User: Which surface of the target does this nanobody cover? The target is a DUF3447 domain-containing protein from Trichomonas vaginalis.

Target: MSECLKIQEPDYDCMEYAIISHNIDFVTFLMNVYNIEIDLFYCGWFNNLESFLVYFDQTNDINKCFVDSAMFDTPSLLEYFLSHGANINEKDNNGRTALHIAVKIII

Starting nanobody: EVQLVESGGGVVQPGGSLRLSCVASRIDIRRNPMAWYRQTPGNQRDWLATIYSGDIANYADSVKGRFTVSRDNAKNTVYLQMNSLRPEDTALYYCRDERDDYWGQGTLVTVSS

Structure prediction before any mutation:
């Protein structure tokens, strides 16, 4: 099976691959054409801020983006979300706050 | 609840090979970076390898070229193929889900000198 079935049946492996490779055109294609959600965890793991910001632009989910942005070593990004109404106590799917995630990265 | 169960450890002579398995329950490993670590008594766990979506993998310098991480999504299982084993590879080997911070209980590998 060729990778991503040459976009015939793209799935989350395809989106993750696009994020890992920093291929923003492929990321936006998968999101816009096939409605595949950008995985913010992979964005943080592979330092793909561009794909992260595409997610935010498309969803305007200030609280989720605040929490998940903690994986980037970029305090100004956290401050941006807080200044725009993010709930500092928002939790991710595992019950972790931005502080928990930021501490994990430092340690 | 999530469970990671390692197996395949045992006693092997130097230069030998072993294949470790990590069977995951109640998570889909396809989406999660899955890693192997090892630990000797009195020491911290050392990272060895991580496998990502698309079978992309990273390795610690100490095992690069000798160890290979792979996965079988249909069996929800991650593997560590260990070749050219050395006495210093003797350790308890752990599987970890890096997204959700779950650990297995470990499988013991002993390379007899």
């Amino acid at each position: 099976m060729s990778e991503c079935l040459k976009i015939q049946e793209p799935d989350y492996d395809c989106m993750e691959y696009a994020i890992i490779s920093h291929n923003i055109d492929f990321v936006t294609f998968l999101m816009n054409v096939y409605n595949i959600e950008i995985d913010l965890f992979y964005c943080g793991w592979f330092n793909n801020l561009e794909s992260f910001l595409v997610y935010f632009d498309q969803t305007n989910d200030i609280n989720k983006c605040f929490v998940d942005s903690a994986m980037f070593d970029t305090p100004s990004l956290l401050e941006y979300f807080l200044s725009h109404g993010a709930n500092i106590n928002e939790k991710d799917n595992n019950g972790r706050t931005a502080l928990h995630i930021a501490v994990k990265i430092i340690i | 609840e999530v469970q990671l169960v390692e197996s395949g450890g045992g006693v092997v002579q130097p230069g030998g090979s072993l294949r470790l398995s990590c069977v995951a329950s109640r998570i889909d490993i396809r989406r999660n970076p899955m890693a192997w670590y090892r630990q000797t008594p009195g020491n911290q766990r050392d990272w060895l390898a991580t496998i990502y979506s698309g079978d992309i993998a990273n390795y610690a310098d100490s095992v690069k070229g000798r160890f290979t991480v792979s996965r079988d999504n249909a069996k929800n299982t991650v593997y560590l193929q260990m070749n050219s084993l050395r006495p210093e590879d003797t350790a308890l080997y752990y599987c970890r889900d890096e997204r959700d911070d779950y650990w297995g209980q470990g499988t013991l590998v002993t390379v007899s000198s």

Advisor: A mostly helical surface. The target offers an aromatic patch (F41, Y42, W45, F46), acidic residues (D13, E16, D39) and basic ones (R96, K104). The binder's CDR1 and CDR2 lie against the aromatics and the helix bearing D13 and E16, while CDR3 reaches the basic pair. Numbering runs sequentially along each chain, without an antibody scheme. All structures and outcomes here are computed, not measured, and real binding may differ.

User: I'm thinking about D100N+D101W for the binder. Worth it?

Advisor: Probably, yes. A gain in binding is predicted, so both replacements carry forward. In CDR3, N100 keeps the aspartate's hydrogen bond to target N94. Position 101 trades salt bridges with target R96 and K104 for a broad ring lying against R96, H100, I101 and K104. Burying that surface may outweigh the charge pairing, though this design doesn't separate the replacements.

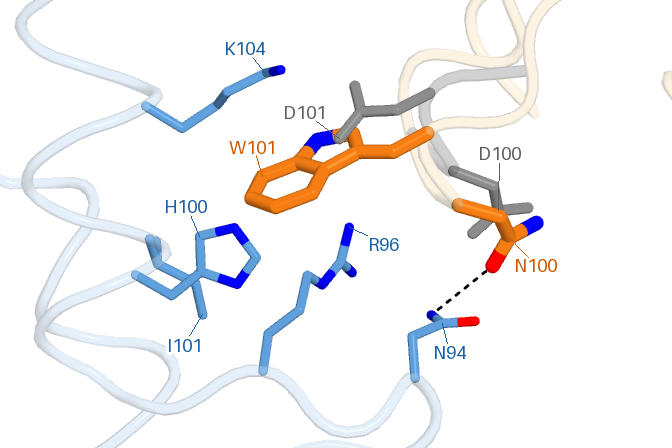
D100N+D101W, with old side chains in gray, new ones in orange, and target N94, R96, H100, I101 and K104 in blue. These views use one predicted model apiece and draw its polar contacts as dashes; the text counts only contacts that most of the models share.

User: Is the R31W variant worse at binding than the best design so far?

Advisor: Yes, it is predicted to be worse, so R31 stays. This CDR1 arginine rests against target Y12 and forms salt bridges with E16 and D39. Tryptophan keeps the Y12 contact but cannot pair with the acids, which probably explains the loss.

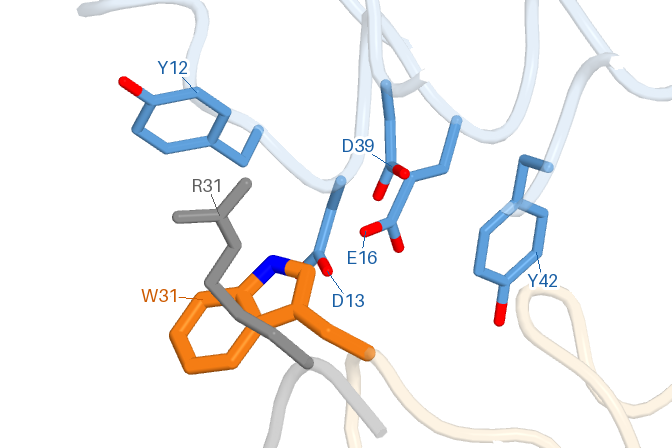
R31W beside target Y12, D13, E16, D39 and Y42.

User: True or false: R31W+R99N weakens the binder.

Advisor: True, predicted binding becomes much weaker, and the pair is dropped. The binder can no longer be placed reliably, so its new contacts are unknown. In CDR3, R99 normally pairs with target D39, leans on F41 and makes a backbone hydrogen bond to target R96. Since R31W alone costs less, losing R99 likely adds to the damage.

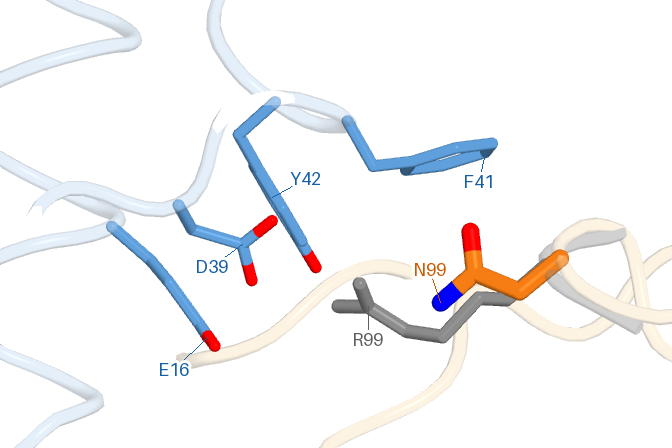
R99N, with the variant laid onto the earlier design's pose, near target E16, D39, F41 and Y42.

User: Is S53D+R96Q in the binder worth making?

Advisor: Not for binding; little change is expected, and neither is kept. In CDR2, S53 hydrogen-bonds to target E16 and Y42, whereas aspartate puts a negative charge beside E16. The binder's own R96, in CDR3, has no steady partner, and glutamine only grazes target K104. Elsewhere, binder Y52 loses contacts, P33 shifts from target Y42 to W45, and binder R99 gains Y42. Opposing effects may cancel.

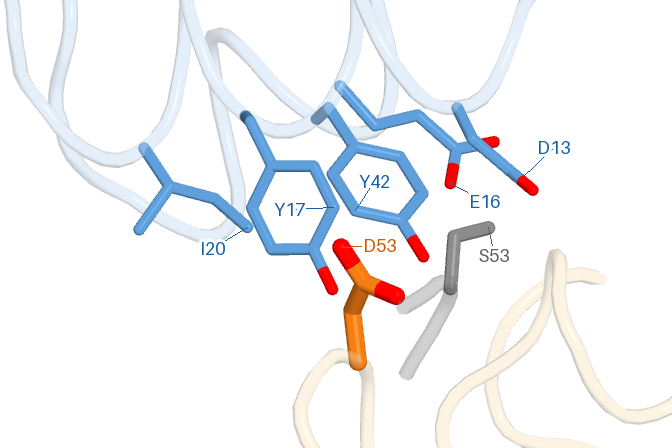
S53D among target D13, E16, Y17, I20 and Y42.

User: Does D28I+Y52V bind worse than the best design so far?

Advisor: No, it is predicted to bind better, and both replacements stay. Position 28 in CDR1 has no lasting target contact either way. In CDR2, Y52 touches target Y42, W45 and F46 and hydrogen-bonds to W45, while valine reaches only F46. However, binder R31, P33 and R99 gain contacts with target E16, W45 and Y42, respectively. The smaller residue may let the loops settle closer, but D28I could also contribute.

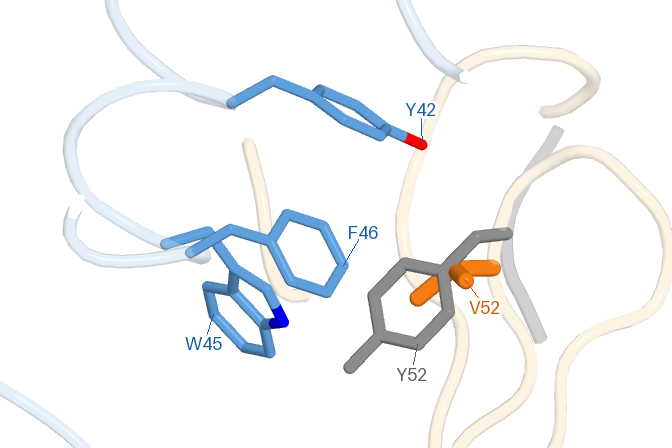
Y52V next to target Y42, W45 and F46.

User: True or false: W101I makes it a weaker binder.

Advisor: True, modelled binding weakens, so W101 remains. The tryptophan spans target R96, I101 and K104, but isoleucine reaches just K104. Being hydrophobic seems insufficient here without the breadth of the ring.

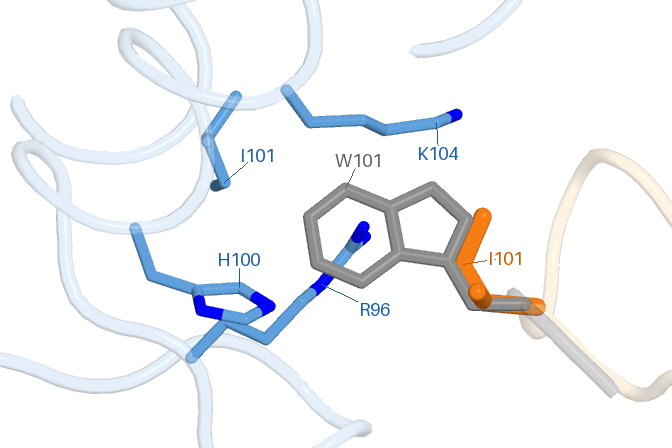
W101I with target R96, H100, I101 and K104.

User: What about W101D, restoring the starting residue? Worth it?

Advisor: Probably not; binding is predicted to fall, and tryptophan is retained. Aspartate recovers the salt bridges to target R96 and K104 but misses target I101, and binder R31 fits less closely against target E16. Exposed salt bridges often yield little because water competes for the charges. With N100 unchanged, this comparison supports a benefit from W101 itself.

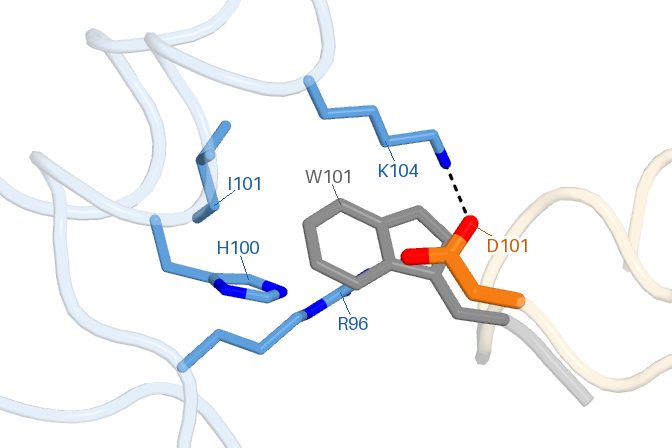
W101D facing target R96, H100, I101 and K104.

User: Is E98V+R99L worse at binding than the best design so far?

Advisor: Yes, far worse in the prediction, and it is discarded. In CDR3, E98 lies against target W45, while R99 engages target D39, F41, Y42 and R96. With valine and leucine, no dependable binding arrangement emerges. Losing the arginine's salt bridge is a plausible cause, though E98V may share the blame.

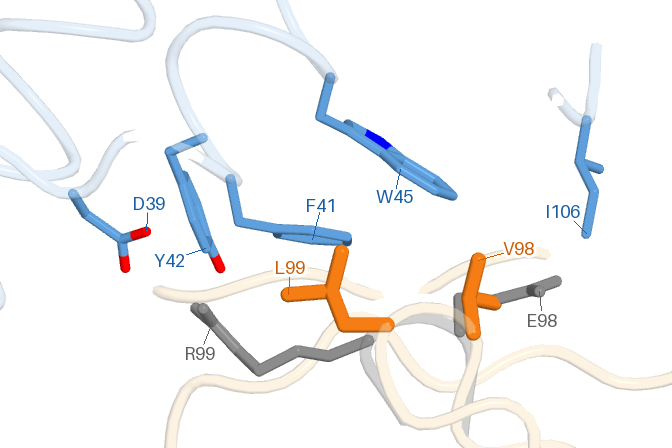
E98V+R99L laid onto the earlier design's pose, with target D39, F41, Y42, W45 and I106.

User: True or false: S53T+E98Y weakens binding.

Advisor: True, computed binding drops sharply, so neither carries forward. Threonine keeps the serine's contacts with target E16 and adds a hydrogen bond to D13. Tyrosine sits against target W45, as the glutamate does, and binder R96 is no longer near the like charge of target K104. These contacts don't explain the drop, and neither replacement can be singled out.

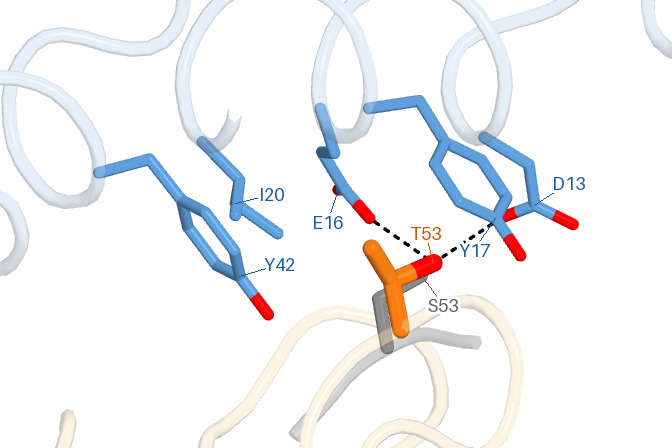
S53T near target D13, E16, Y17, I20 and Y42.

User: I'm considering R30N+V52M. Is it worthwhile?

Advisor: Probably not; weaker binding is expected, so R30 and V52 stay. In CDR1, asparagine gives up the salt bridge to target D13. Methionine extends beyond target F46 to Y42 and W45, yet binder R31 loses its hold on target E16 and its backbone hydrogen bond to Y42. Either replacement might be loosening CDR1.

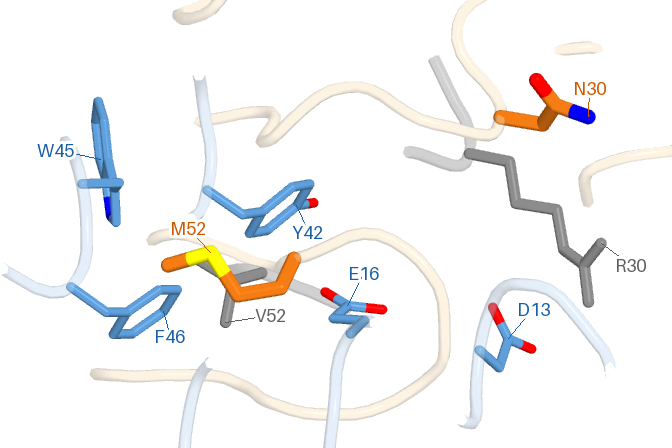
R30N+V52M with target D13, E16, Y42, W45 and F46.

User: Is Y102F a poorer binder than the best design so far?

Advisor: No, it is predicted to be about equivalent, and it isn't adopted. Y102 in CDR3 only brushes target N94. Phenylalanine makes no steady contact, while binder N100 nestles against N94. The tyrosine's hydroxyl appears to matter little.

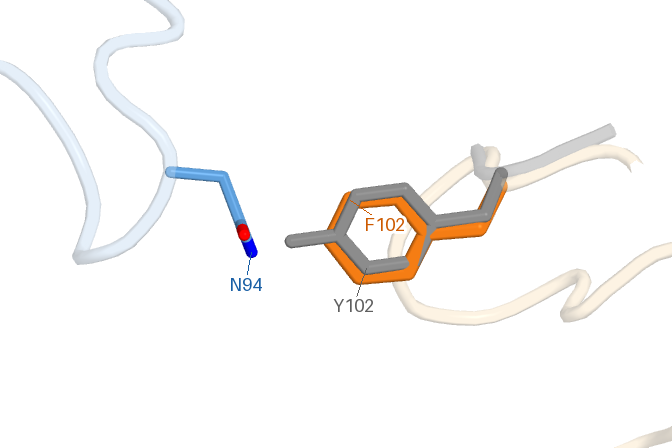
Y102F beside target N94.

User: True or false: R99K makes the nanobody a weaker binder.

Advisor: True, it is predicted to be far weaker, so R99 stays. The lysine variant has no trustworthy placement on the target. Since the positive charge is preserved, the site probably needs arginine's longer reach and flat guanidinium group, suited to pairing with target D39 while lying against F41 and Y42.

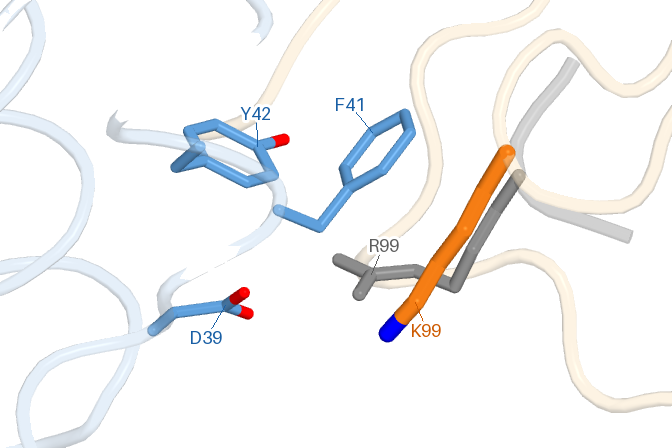
R99K laid onto the earlier design's pose, by target D39, F41 and Y42.

User: Would P33M be worth it?

Advisor: Probably not; predicted binding declines, and proline is kept. P33 in CDR1 fits against target F41, Y42 and W45. Methionine exchanges Y42 for F46. Although binder V52 picks up target Y42, binder R31 and R99 lose contacts with it, and R31 sits less snugly on target E16. The compact, rigid proline may help position those arginines.

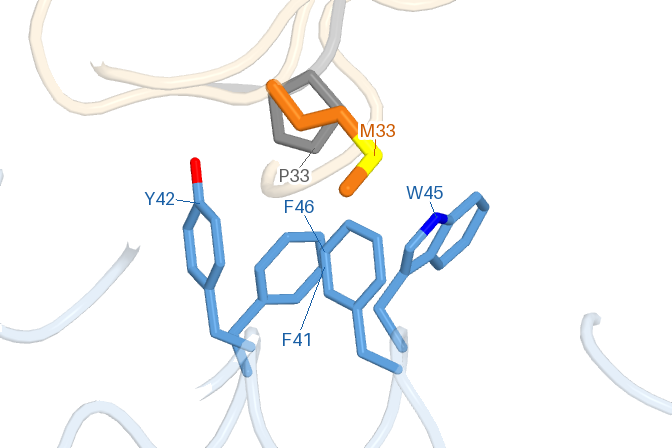
P33M amid target F41, Y42, W45 and F46.

User: Is S53M worse at binding than the best design so far?

Advisor: No, it is predicted to be better, and it carries forward. Serine's hydrogen bond to target E16 gives way to a side chain lying along D13, E16, Y17 and Y42. Binder D55 gains a hydrogen bond to target Y17, and V52 and N100 settle against target Y42 and N94, though binder W101 loses target I101. Flexible, uncharged methionine plausibly fills this space without repelling the acids.

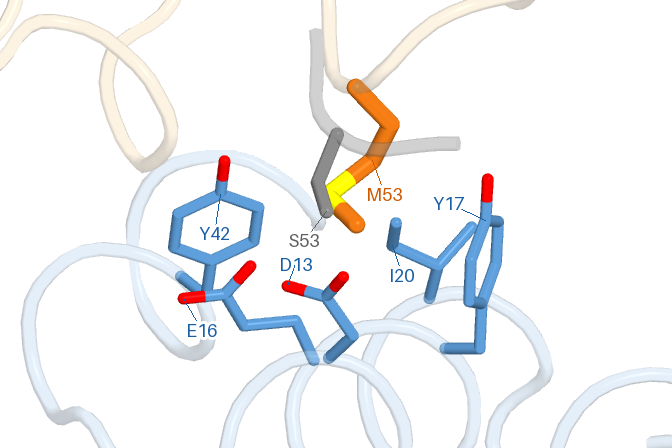
S53M alongside target D13, E16, Y17, I20 and Y42.

User: True or false: G54Q weakens the binder.

Advisor: False, it becomes stronger in the prediction, making this the best design so far. Either residue at this CDR2 position merely skims target Y17, so direct contact doesn't explain the gain. The effect may be indirect: binder D55 now rests against Y17, and W101 regains target I101.

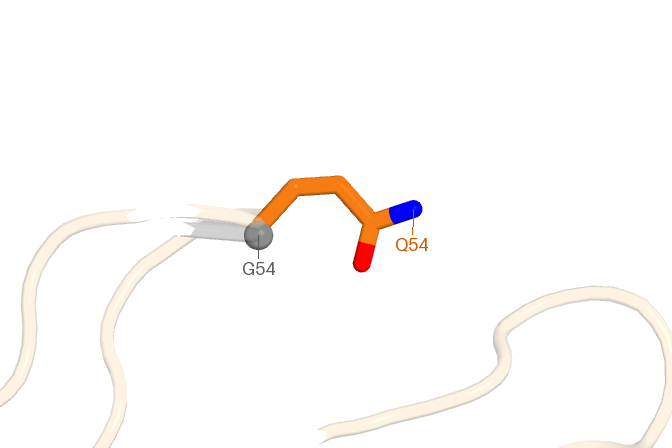
G54Q, with no target residue close enough to be drawn.

User: How about R30K? Worth it?

Advisor: Not for binding; no real change is expected, so arginine remains. Lysine loses the salt bridge to target D13 and finds no steady substitute, and binder D55 eases off target Y17. That bridge therefore seems dispensable, at least while position 30 stays positive.

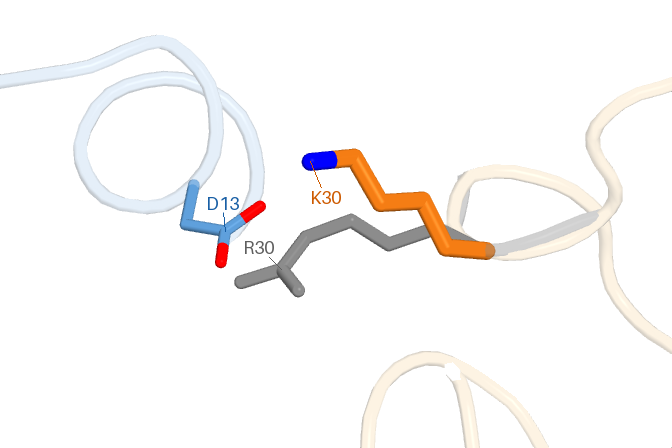
R30K near target D13.

User: Does W101F bind worse than the best design so far?

Advisor: Yes, it is modelled as worse, so tryptophan stays. Phenylalanine still meets target R96 and K104 but trades I101 for I105 and I106. Reaching other residues does not guarantee a better fit, and tryptophan's larger ring may simply cover this patch more effectively.

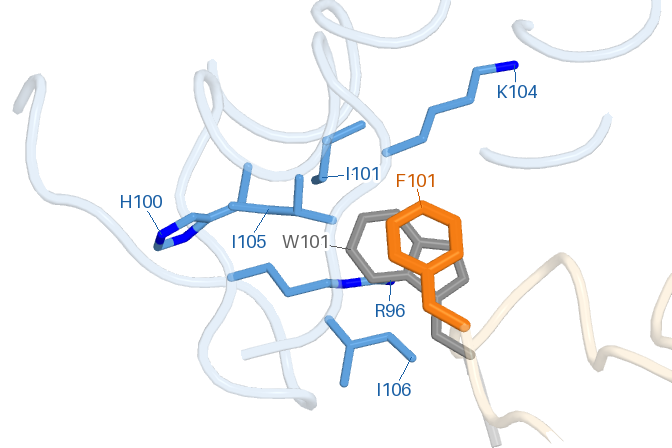
W101F with target R96, H100, I101, K104, I105 and I106.

User: Which design is best overall, and what does this target want?

Advisor: The best carries D28I+Y52V+S53M+G54Q+D100N+D101W. It is predicted to bind far better than the start, with a confidently modelled interface.

Final sequence: EVQLVESGGGVVQPGGSLRLSCVASRIIIRRNPMAWYRQTPGNQRDWLATIVMQDIANYADSVKGRFTVSRDNAKNTVYLQMNSLRPEDTALYYCRDERNWYWGQGTLVTVSS

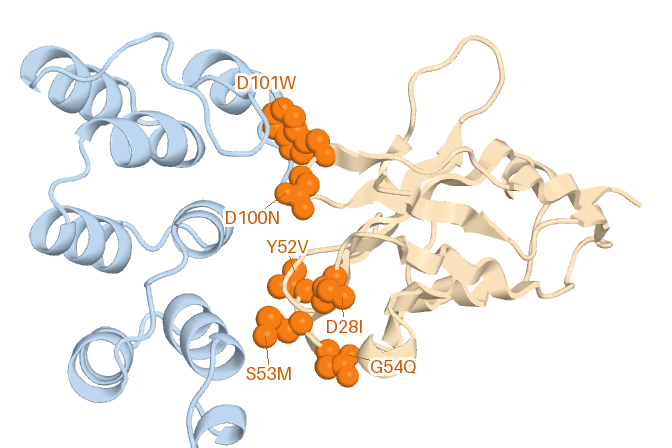
The whole final complex, with the target pale blue, the binder pale orange, and side chains that differ from the start as orange spheres.

The predictions favor arginine at binder position 99, against target D39, F41 and Y42, and at 31, against target Y12 and E16. At the aromatic patch they favor proline at binder 33 and, less certainly, a small valine at 52. They also favor methionine at 53 along the target's acidic helix, glutamine at 54, and tryptophan at 101 across target R96, I101 and K104. Binder positions 30 and 102 tolerate the conservative replacements tried.

Above all, the predictions argue against replacing binder R99, even with lysine. They also disfavor tryptophan at 31, methionine at 33, and aspartate, isoleucine or phenylalanine at 101, as well as the pairs R30N+V52M and S53T+E98Y. Keeping binder E98 against target W45 is prudent, although it is never replaced on its own.